# Side-chain edits at a nanobody interface with an SRPBCC domain-containing protein

The starting design was a 120-residue nanobody, modelled against an SRPBCC domain-containing protein and engaging it chiefly through the CDR3 loop. Every structure and effect described here was predicted, and none was measured.

Target sequence: MATFRVTTLVAAPPERAFATWTDLDRFPEWIGGVTGVTDRVGSIDQAGSRYTVKFGRMASPTEILAVERPWHIRTRFGNAILKGESDVRFAAEGGGTRIQQEFVTRGFISAIFGRIFAMGSYRGSFRGELETFRRLVEREAAESARLKPGQPEPGEAKPGEPKPRGE

Starting design: QVQLVESGGGLVQAGGSLRLSCAASGFTSGLDIMAWFRRAPGKEREFVAYIALIDGATEYTDSVKGRFTISRDHAKNTVSLQMNSLRPEDTAVYYCAKLTPKKRILDPYWGQGTRVTVSA

Computed backbone of the complex, before any changes:
Amino acid sequence: MATFRVTTLVAAPPERAFATWTDLDRFPEWIGGVTGVTDRVGSIDQAGSRYTVKFGRMASPTEILAVERPWHIRTRFGNAILKGESDVRFAAEGGGTRIQQEFVTRGFISAIFGRIFAMGSYRGSFRGELETFRRLVEREAAESARLKPGQPEPGEAKPGEPKPRGE
Amino acid sequence: QVQLVESGGGLVQAGGSLRLSCAASGFTSGLDIMAWFRRAPGKEREFVAYIALIDGATEYTDSVKGRFTISRDHAKNTVSLQMNSLRPEDTAVYYCAKLTPKKRILDPYWGQGTRVTVSA
């Protein structure tokens, strides 16, 4: 069993970040290796809903275990090769959204980590996905702001404001 | 195109032995993992054993440790599963797989499977 956490801060409100995160049709745009999502049953906003994420030849059946828009989504996924859970939390922070994903993997993939995949490389792949997601959602927020002149974008620092100390 | 053909399945009494074989055609990489999975009636496919081609390292699911041995014949490009002390719970369709590491996933090629039935 392997557990890891990744985080990012996006310059967009929680509703926008959550909506993009849960848009199954957009998974190929930011989740590495995804070619599509099939076999959809139920709503993304309802626990018990299911869908299958396709990674080329690998299929990853997924079930929503808990969801509370726009703050939280927890999923269980897996097949004989890769099994796990994802717990994703969204929190308003400084006009934007802090996203924290905790990822737990089980089964034989833990047995090969020391030989084929370093744990750091595996975590690095998820961090890269979060960075791609950040750029995607921030691009969309900027596009929306152009349609509503005069509104500052969430999470954007104002000129001259001092940075907070620490986290 | 990679093709995997399993053989050696059959009917055997509890306590008996079988040897499964998997012939791989097409390209294999030193980074590939060759594995056996099995699917019992009404259950999901589960991991049994693997051998990593880069260094020959092996791992087994707990229920088969000490009874099953995975091995590789590099010259024939085959992988075998020696199954000893078979139990009725080992009854399943056994699948050979070639797993190619790609970032966060192992990208699979599957064989069609060979049936193993262990009678009491």
């Amino acid at each position: 069993m392997a557990t890891f956490r990744v985080t990012t801060l996006v310059a967009a409100p929680p509703e926008r970040a959550f909506a993009t995160w849960t848009d199954l049709d957009r998974f190929p745009e930011w989740i590495g290796g995804v070619t599509g999502v099939t076999d959809r049953v139920g709503s993304i906003d309802q626990a018990g809903s299911r869908y299958t994420v396709k990674f080329g030849r690998m299929a990853s059946p997924t079930e929503i275990l808990a969801v509370e828009r726009p703050w939280h989504i927890r999923t269980r996924f897996g097949n004989a090769i890769l099994k796990g859970e994802s717990d994703v939390r969204f929190a308003a922070e400084g006009g934007g959204t802090r996203i924290q994903q905790e990822f737990v993997t089980r089964g034989f993939i833990s047995a090969i980590f020391g030989r084929i995949f370093a744990m750091g490389s595996y975590r690095g792949s998820f961090r890269g996905e979060l960075e791609t997601f950040r750029r995607l959602v921030e691009r969309e927020a900027a596009e929306s702001a152009r349609l509503k002149p005069g509104q500052p974008e969430p999470g954007e620092a104002k000129p001259g404001e001092p940075k907070p100390r620490g986290e | 195109q990679v093709q995997l053909v399993e053989s050696g399945g059959g009917l055997v009494q509890a306590g008996g032995s079988l040897r499964l074989s998997c012939a791989a055609s097409g390209f294999t990489s030193g980074l590939d993992i060759m594995a056996w999975f099995r699917r019992a009636p009404g259950k999901e496919r589960e991991f049994v054993a693997y051998i990593a081609l880069i260094d020959g390292a092996t791992e087994y699911t707990d229920s088969v440790k000490g009874r099953f041995t995975i091995s590789r014949d590099h010259a024939k490009n085959t992988v075998s599963l020696q199954m000893n002390s078979l139990r009725p719970e080992d009854t399943a369709v056994y699948y050979c797989a070639k797993l190619t590491p790609k970032k966060r996933i192992l990208d699979p090629y599957w064989g069609q499977g060979t049936r193993v039935t262990v009678s009491a």

With each chain numbered sequentially, the binder's CDR3 lay across target Phe55, Met58, Ile81 and Phe117 and formed salt bridges with target Arg57 and Glu129. Its framework and other loops met target Phe108, Ile112 and Ile116. Each variant was made from, and compared with, the best design so far, termed the parent sequence.

## 1. K102V and K103R

In CDR3, Lys102 lay near the like-charged target Arg57, while Lys103 grazed target Phe117 and Ser125. The complex bearing K102V and K103R was predicted to be looser than that of the parent sequence. No reliable placement emerged, so contacts could not explain the loss.

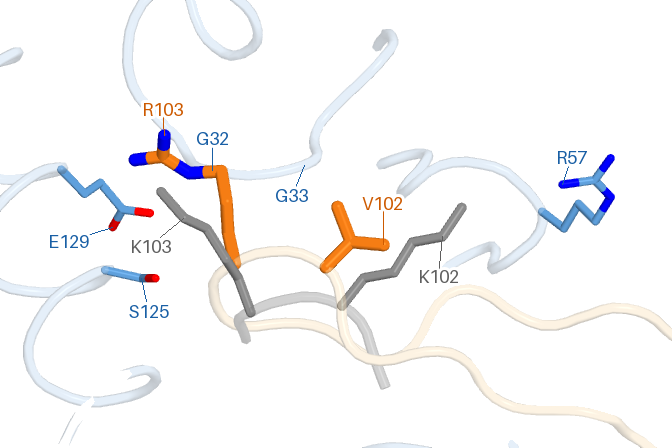
K102V and K103R near target Arg57, Ser125 and Glu129, with old side chains gray, new ones orange and target residues blue. Here and below, any dashes link polar atoms that lie close in one sampled model; the text counts only contacts that most of the models share.

## 2. Y50F and L106I

Tyr50 in CDR2 and Leu106 in CDR3 both touched target Phe108 and Ile112, the leucine also reaching target Ile81 and Phe117. Y50F with L106I made little difference to computed binding, and the parent sequence was retained. Binder Phe50 added target Ala111 and Arg115, whereas Ile106 exchanged target Ile112 and Phe117 for Ile109. Gains and losses may have cancelled.

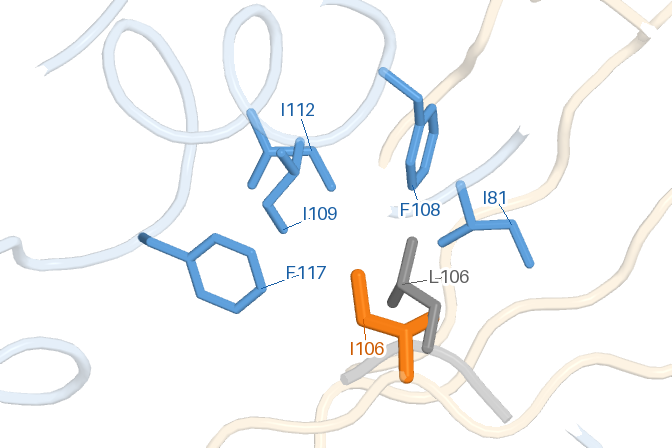
L106I among target Ile81, Phe108, Ile109, Ile112 and Phe117.

## 3. P101I and D107G

In CDR3, Pro101 rested against target Phe117, and Asp107 paired with target Arg57. According to the prediction, the P101I and D107G variant bound worse than the parent sequence. Its position was uncertain, but losing a proline and gaining a glycine may have made the loop too flexible.

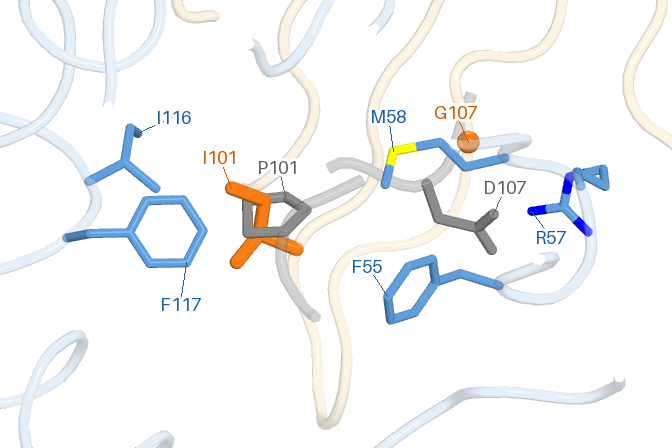
P101I and D107G, overlaid on the earlier pose, near target Arg57 and Phe117.

## 4. Y50N and Y109H

Binder Tyr50 covered target Phe108 and Ile112, and Tyr109 in CDR3 hydrogen-bonded to target Arg57. Predicted binding after Y50N and Y109H was weaker. No dependable structure resulted, although a small, polar asparagine would plausibly cover that hydrophobic patch less well than an aromatic ring.

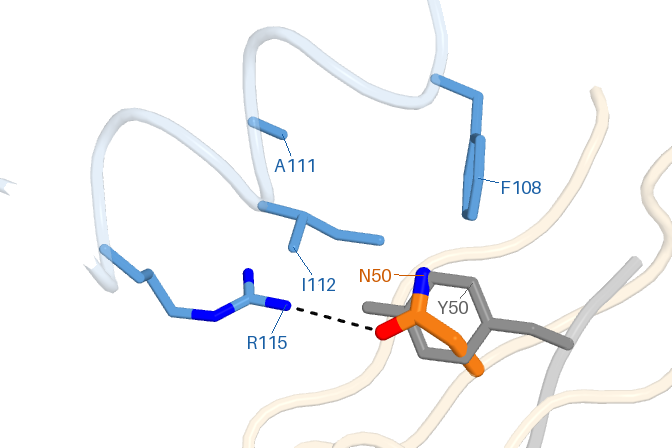
Y50N beside target Phe108, Ala111, Ile112 and Arg115.

## 5. Y50E and I105L

Binder Tyr50 lay on target Phe108 and Ile112, and Ile105 in CDR3 on target Phe55 and Met58. Against the parent sequence, Y50E and I105L were predicted to leave a far poorer binder. The variant could not be placed reliably. A charge against nonpolar surface was a likely cause, though the leucine's effect was not isolated.

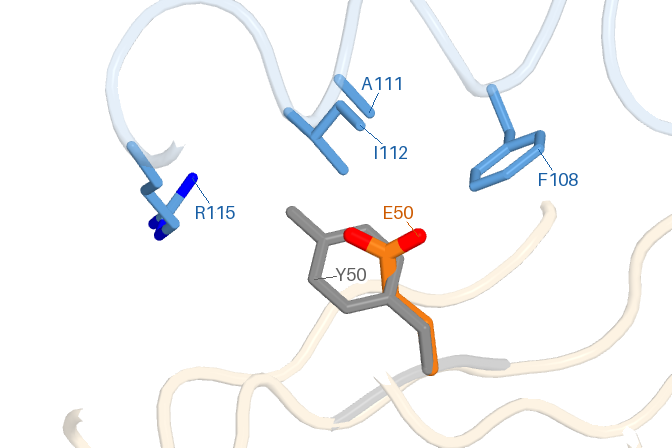
Y50E, overlaid on the earlier pose, beside target Phe108, Ile112 and Arg115.

## 6. K103R and R104V

In CDR3, Lys103 only skimmed the target, whereas Arg104 contacted target Phe126 and paired with target Glu129. Introducing K103R and R104V raised predicted binding, and this variant became the parent sequence.

The binder shifted. Its Arg103 took over the salt bridge and made a backbone hydrogen bond to target Tyr122, while Val104 settled among target Phe77, Phe103, Phe117 and Phe126. Together, the edits probably preserved the charge pair while giving this aromatic cluster a nonpolar partner.

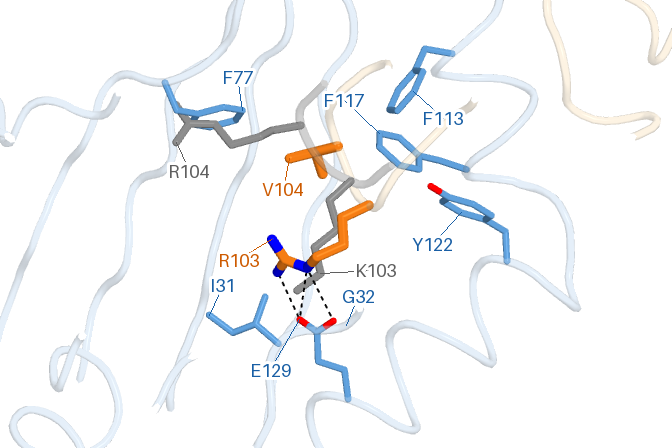
K103R and R104V near target Phe77, Tyr122 and Glu129, with the old binder overlaid on the new pose.

## 7. G56D and L106F

Gly56 in CDR2 had no lasting target contact. Binder Leu106 touched target Ile81, Ile109 and Phe113 and made a backbone hydrogen bond to target Asn79. The modelled complex bearing G56D and L106F was likely looser than that of the parent sequence. Binder Asp56 found no partner, and Phe106 added target Leu82 and Ile116 but lacked the hydrogen bond, perhaps a poor trade in this loop.

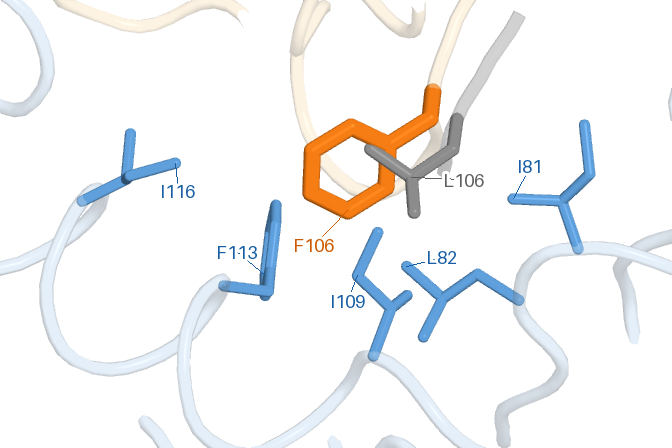
L106F among target Ile81, Leu82, Ile109, Phe113 and Ile116.

## 8. I105G and L106F

Binder Ile105 contacted target Phe55, Met58 and Phe77, and Leu106 met target Asn79, Ile81, Ile109 and Phe113. I105G with L106F made computed binding weaker. The glycine offered only glancing contacts, the phenylalanine lacked the Asn79 bond, and binder Val104 lost target Phe117 and Phe126. Packing had apparently been removed without adequate replacement.

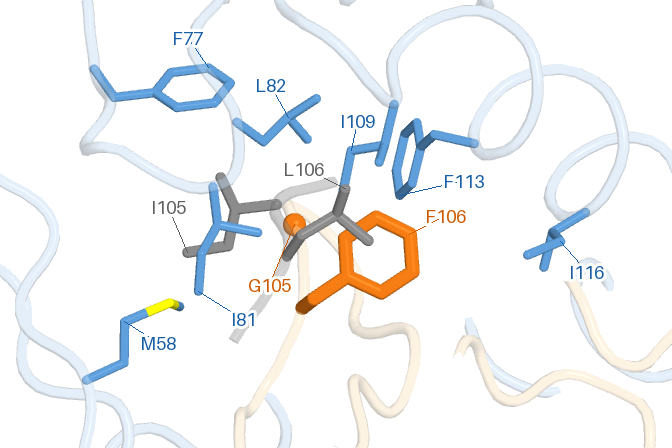
I105G and L106F near target Met58, Phe77, Ile81 and Phe113.

## 9. S29F, K102E, V104G and L106F

Ser29 in CDR1 had no stable partner, and binder Lys102 brushed target Met58 and Tyr122. Binder Val104 occupied the aromatic cluster, and Leu106 the patch around target Ile81. According to the prediction, the variant with all four edits bound far worse than the parent sequence. Its geometry was unresolved, but emptying the cluster plausibly contributed.

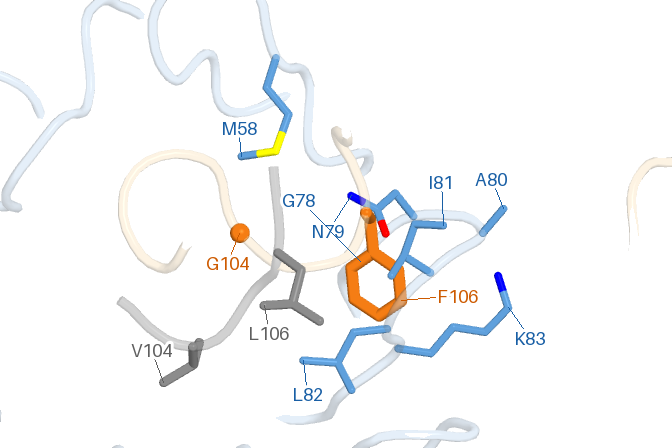
V104G and L106F, overlaid on the earlier pose, near target Met58, Asn79 and Ile81.

## 10. R103S, V104D, D107N and Y109H

Binder Arg103 and Asp107 formed salt bridges with target Glu129 and Arg57, respectively. Binder Val104 sat among the phenylalanines, and Tyr109 leaned on target Arg57. Predicted binding after these four edits was far weaker. No trustworthy arrangement emerged, though removing both salt bridges and pointing a carboxylate at aromatic rings could each have been costly.

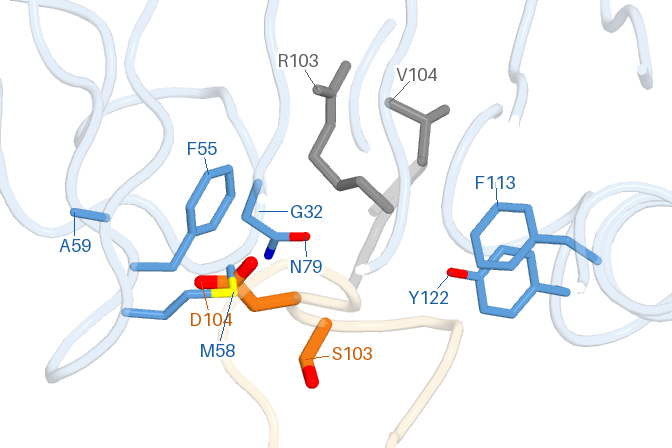
R103S and V104D, overlaid on the earlier pose, near target Phe55, Phe113 and Tyr122.

## 11. K102V and I105G

Binder Lys102 made marginal contact with target Met58 and Tyr122, while Ile105 lay against target Phe55, Met58 and Phe77. Against the parent sequence, K102V and I105G were predicted to yield a better binder, and both were carried forward.

Binder Val102 now covered target Phe55 and Met58, and Gly105 touched little. Binder Val104 gained target Phe4 and Phe113 but lost Phe117. Each edit had earlier appeared in a poorer variant, suggesting that context mattered: here valine may have replaced the packing that glycine gave up.

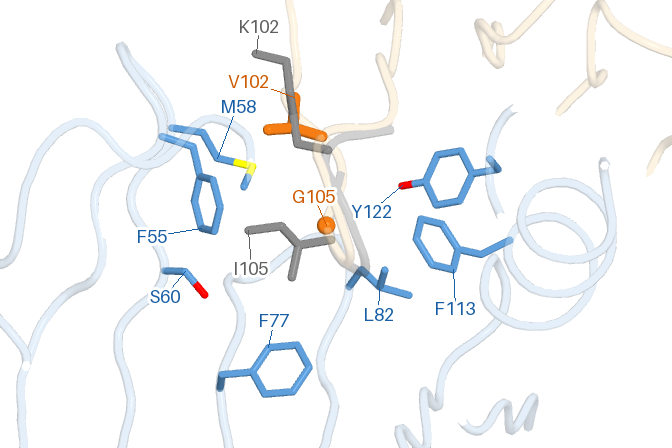
K102V and I105G near target Phe55, Met58, Phe77 and Tyr122.

## 12. I33V, A57S, L106F and D107Y

Ile33 in CDR1 touched target Ile112, and Ala57 in CDR2 grazed target Arg115. Binder Leu106 met target Asn79, Ile81, Leu82, Ile109 and Phe113, while Asp107 touched target Met58 and paired with target Arg57. Introducing all four edits raised predicted binding, giving a new parent sequence.

Binder Val33 met target Ile109, and Ser57 remained peripheral. Binder Phe106 added target Ile116, and Tyr107 lay on target Phe55 and Met58. Broader nonpolar contact, with a new backbone hydrogen bond from binder Val102 to target Tyr122, may have outweighed the lost bonds to target Arg57 and Asn79. No single edit could be credited.

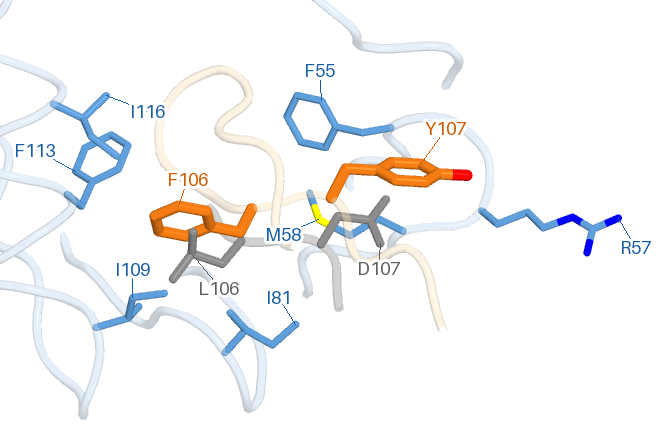
L106F and D107Y near target Phe55, Arg57, Met58, Ile81 and Ile116.

## 13. P101Y and V104P

Binder Pro101 contacted target Ile116 and Tyr122, and Val104 was enclosed by the aromatic cluster. The complex bearing P101Y and V104P was predicted to be far looser than that of the parent sequence. No placement was convincing. Because proline restricts the backbone, relocating it may have distorted CDR3.

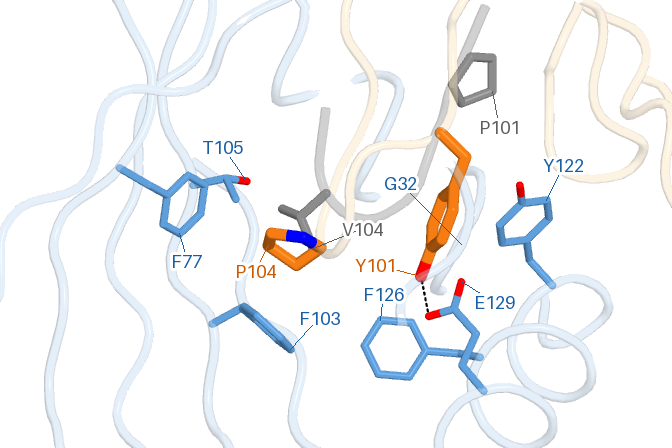
P101Y and V104P near target Phe77, Phe103, Tyr122 and Phe126.

## 14. D55L and G105I

Asp55 in CDR2 formed a salt bridge with target Arg115, and binder Gly105 lightly touched target Leu82 and Phe113. D55L with G105I made computed binding far weaker. Binder Leu55 met target Ile112 and Arg115, and Ile105 regained target Phe55, Met58 and Phe77. However, the salt bridge disappeared, as did binder Val102's hydrogen bond to target Tyr122. Those losses, or crowding on an already covered patch, may have outweighed the added packing.

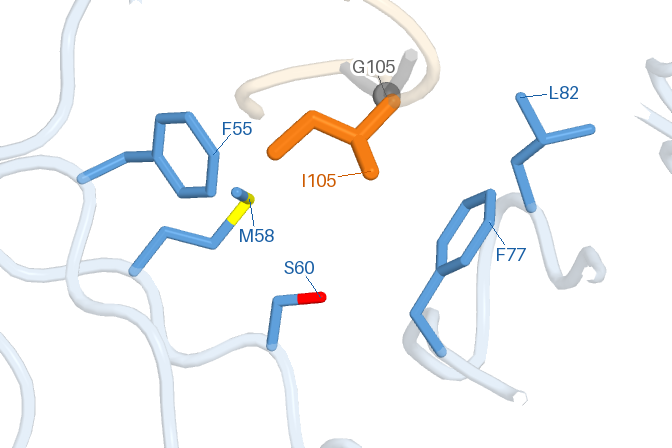
G105I near target Phe55, Met58, Phe77 and Leu82.

## 15. F106N and Y107K

Binder Phe106 spanned the patch from target Ile81 to Ile116, and Tyr107 covered target Phe55 and Met58. According to the prediction, the F106N and Y107K variant bound far worse than the parent sequence. Its contacts could not be assigned, but an amide and a positive charge were probably poor substitutes for rings on these hydrophobic surfaces.

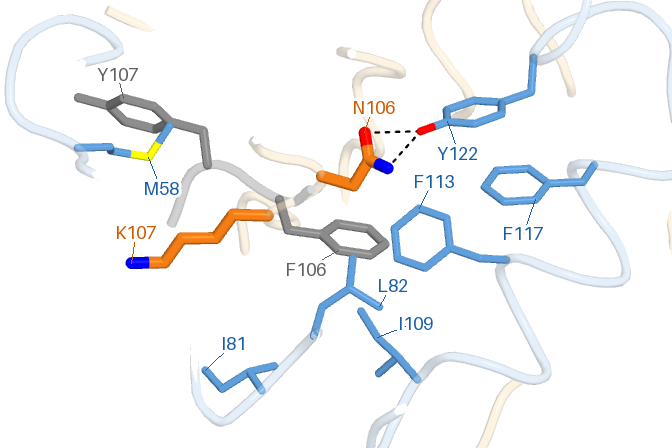
F106N and Y107K near target Met58, Ile81, Ile109 and Phe113.

## The final design and the target's preferences

Variant 12 was the best overall, with far better predicted binding than the starting design. It carried I33V, A57S, K102V, K103R, R104V, I105G, L106F and D107Y, and its interface was modelled with confidence.

Final design: QVQLVESGGGLVQAGGSLRLSCAASGFTSGLDVMAWFRRAPGKEREFVAYIALIDGSTEYTDSVKGRFTISRDHAKNTVSLQMNSLRPEDTAVYYCAKLTPVRVGFYPYWGQGTRVTVSA

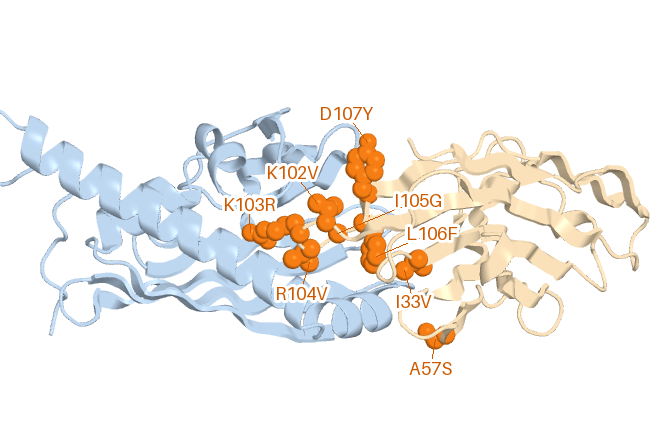
The final complex, with the target pale blue, the binder pale orange and side chains differing from the start as orange spheres.

The predictions favored a largely hydrophobic CDR3: Val104 in the target's aromatic cluster, Val102 and Tyr107 against target Phe55, and a bulky nonpolar residue at position 106, where phenylalanine was preferred only in combination. Binder Pro101 and, alongside Val102, Gly105 appeared to suit the loop's shape. Outside CDR3, binder Phe37, Phe47 and an aromatic residue at position 50 covered target Phe108. The favored charges had partners, binder Arg103 with target Glu129 and binder Asp55 with target Arg115.

The predictions disfavored variants that placed small polar or charged residues at binder positions 50, 104 or 106, put glycine or proline at 104, replaced Pro101, or removed either of those salt bridges. Because edits were always combined, these preferences remained inferences about residues acting together.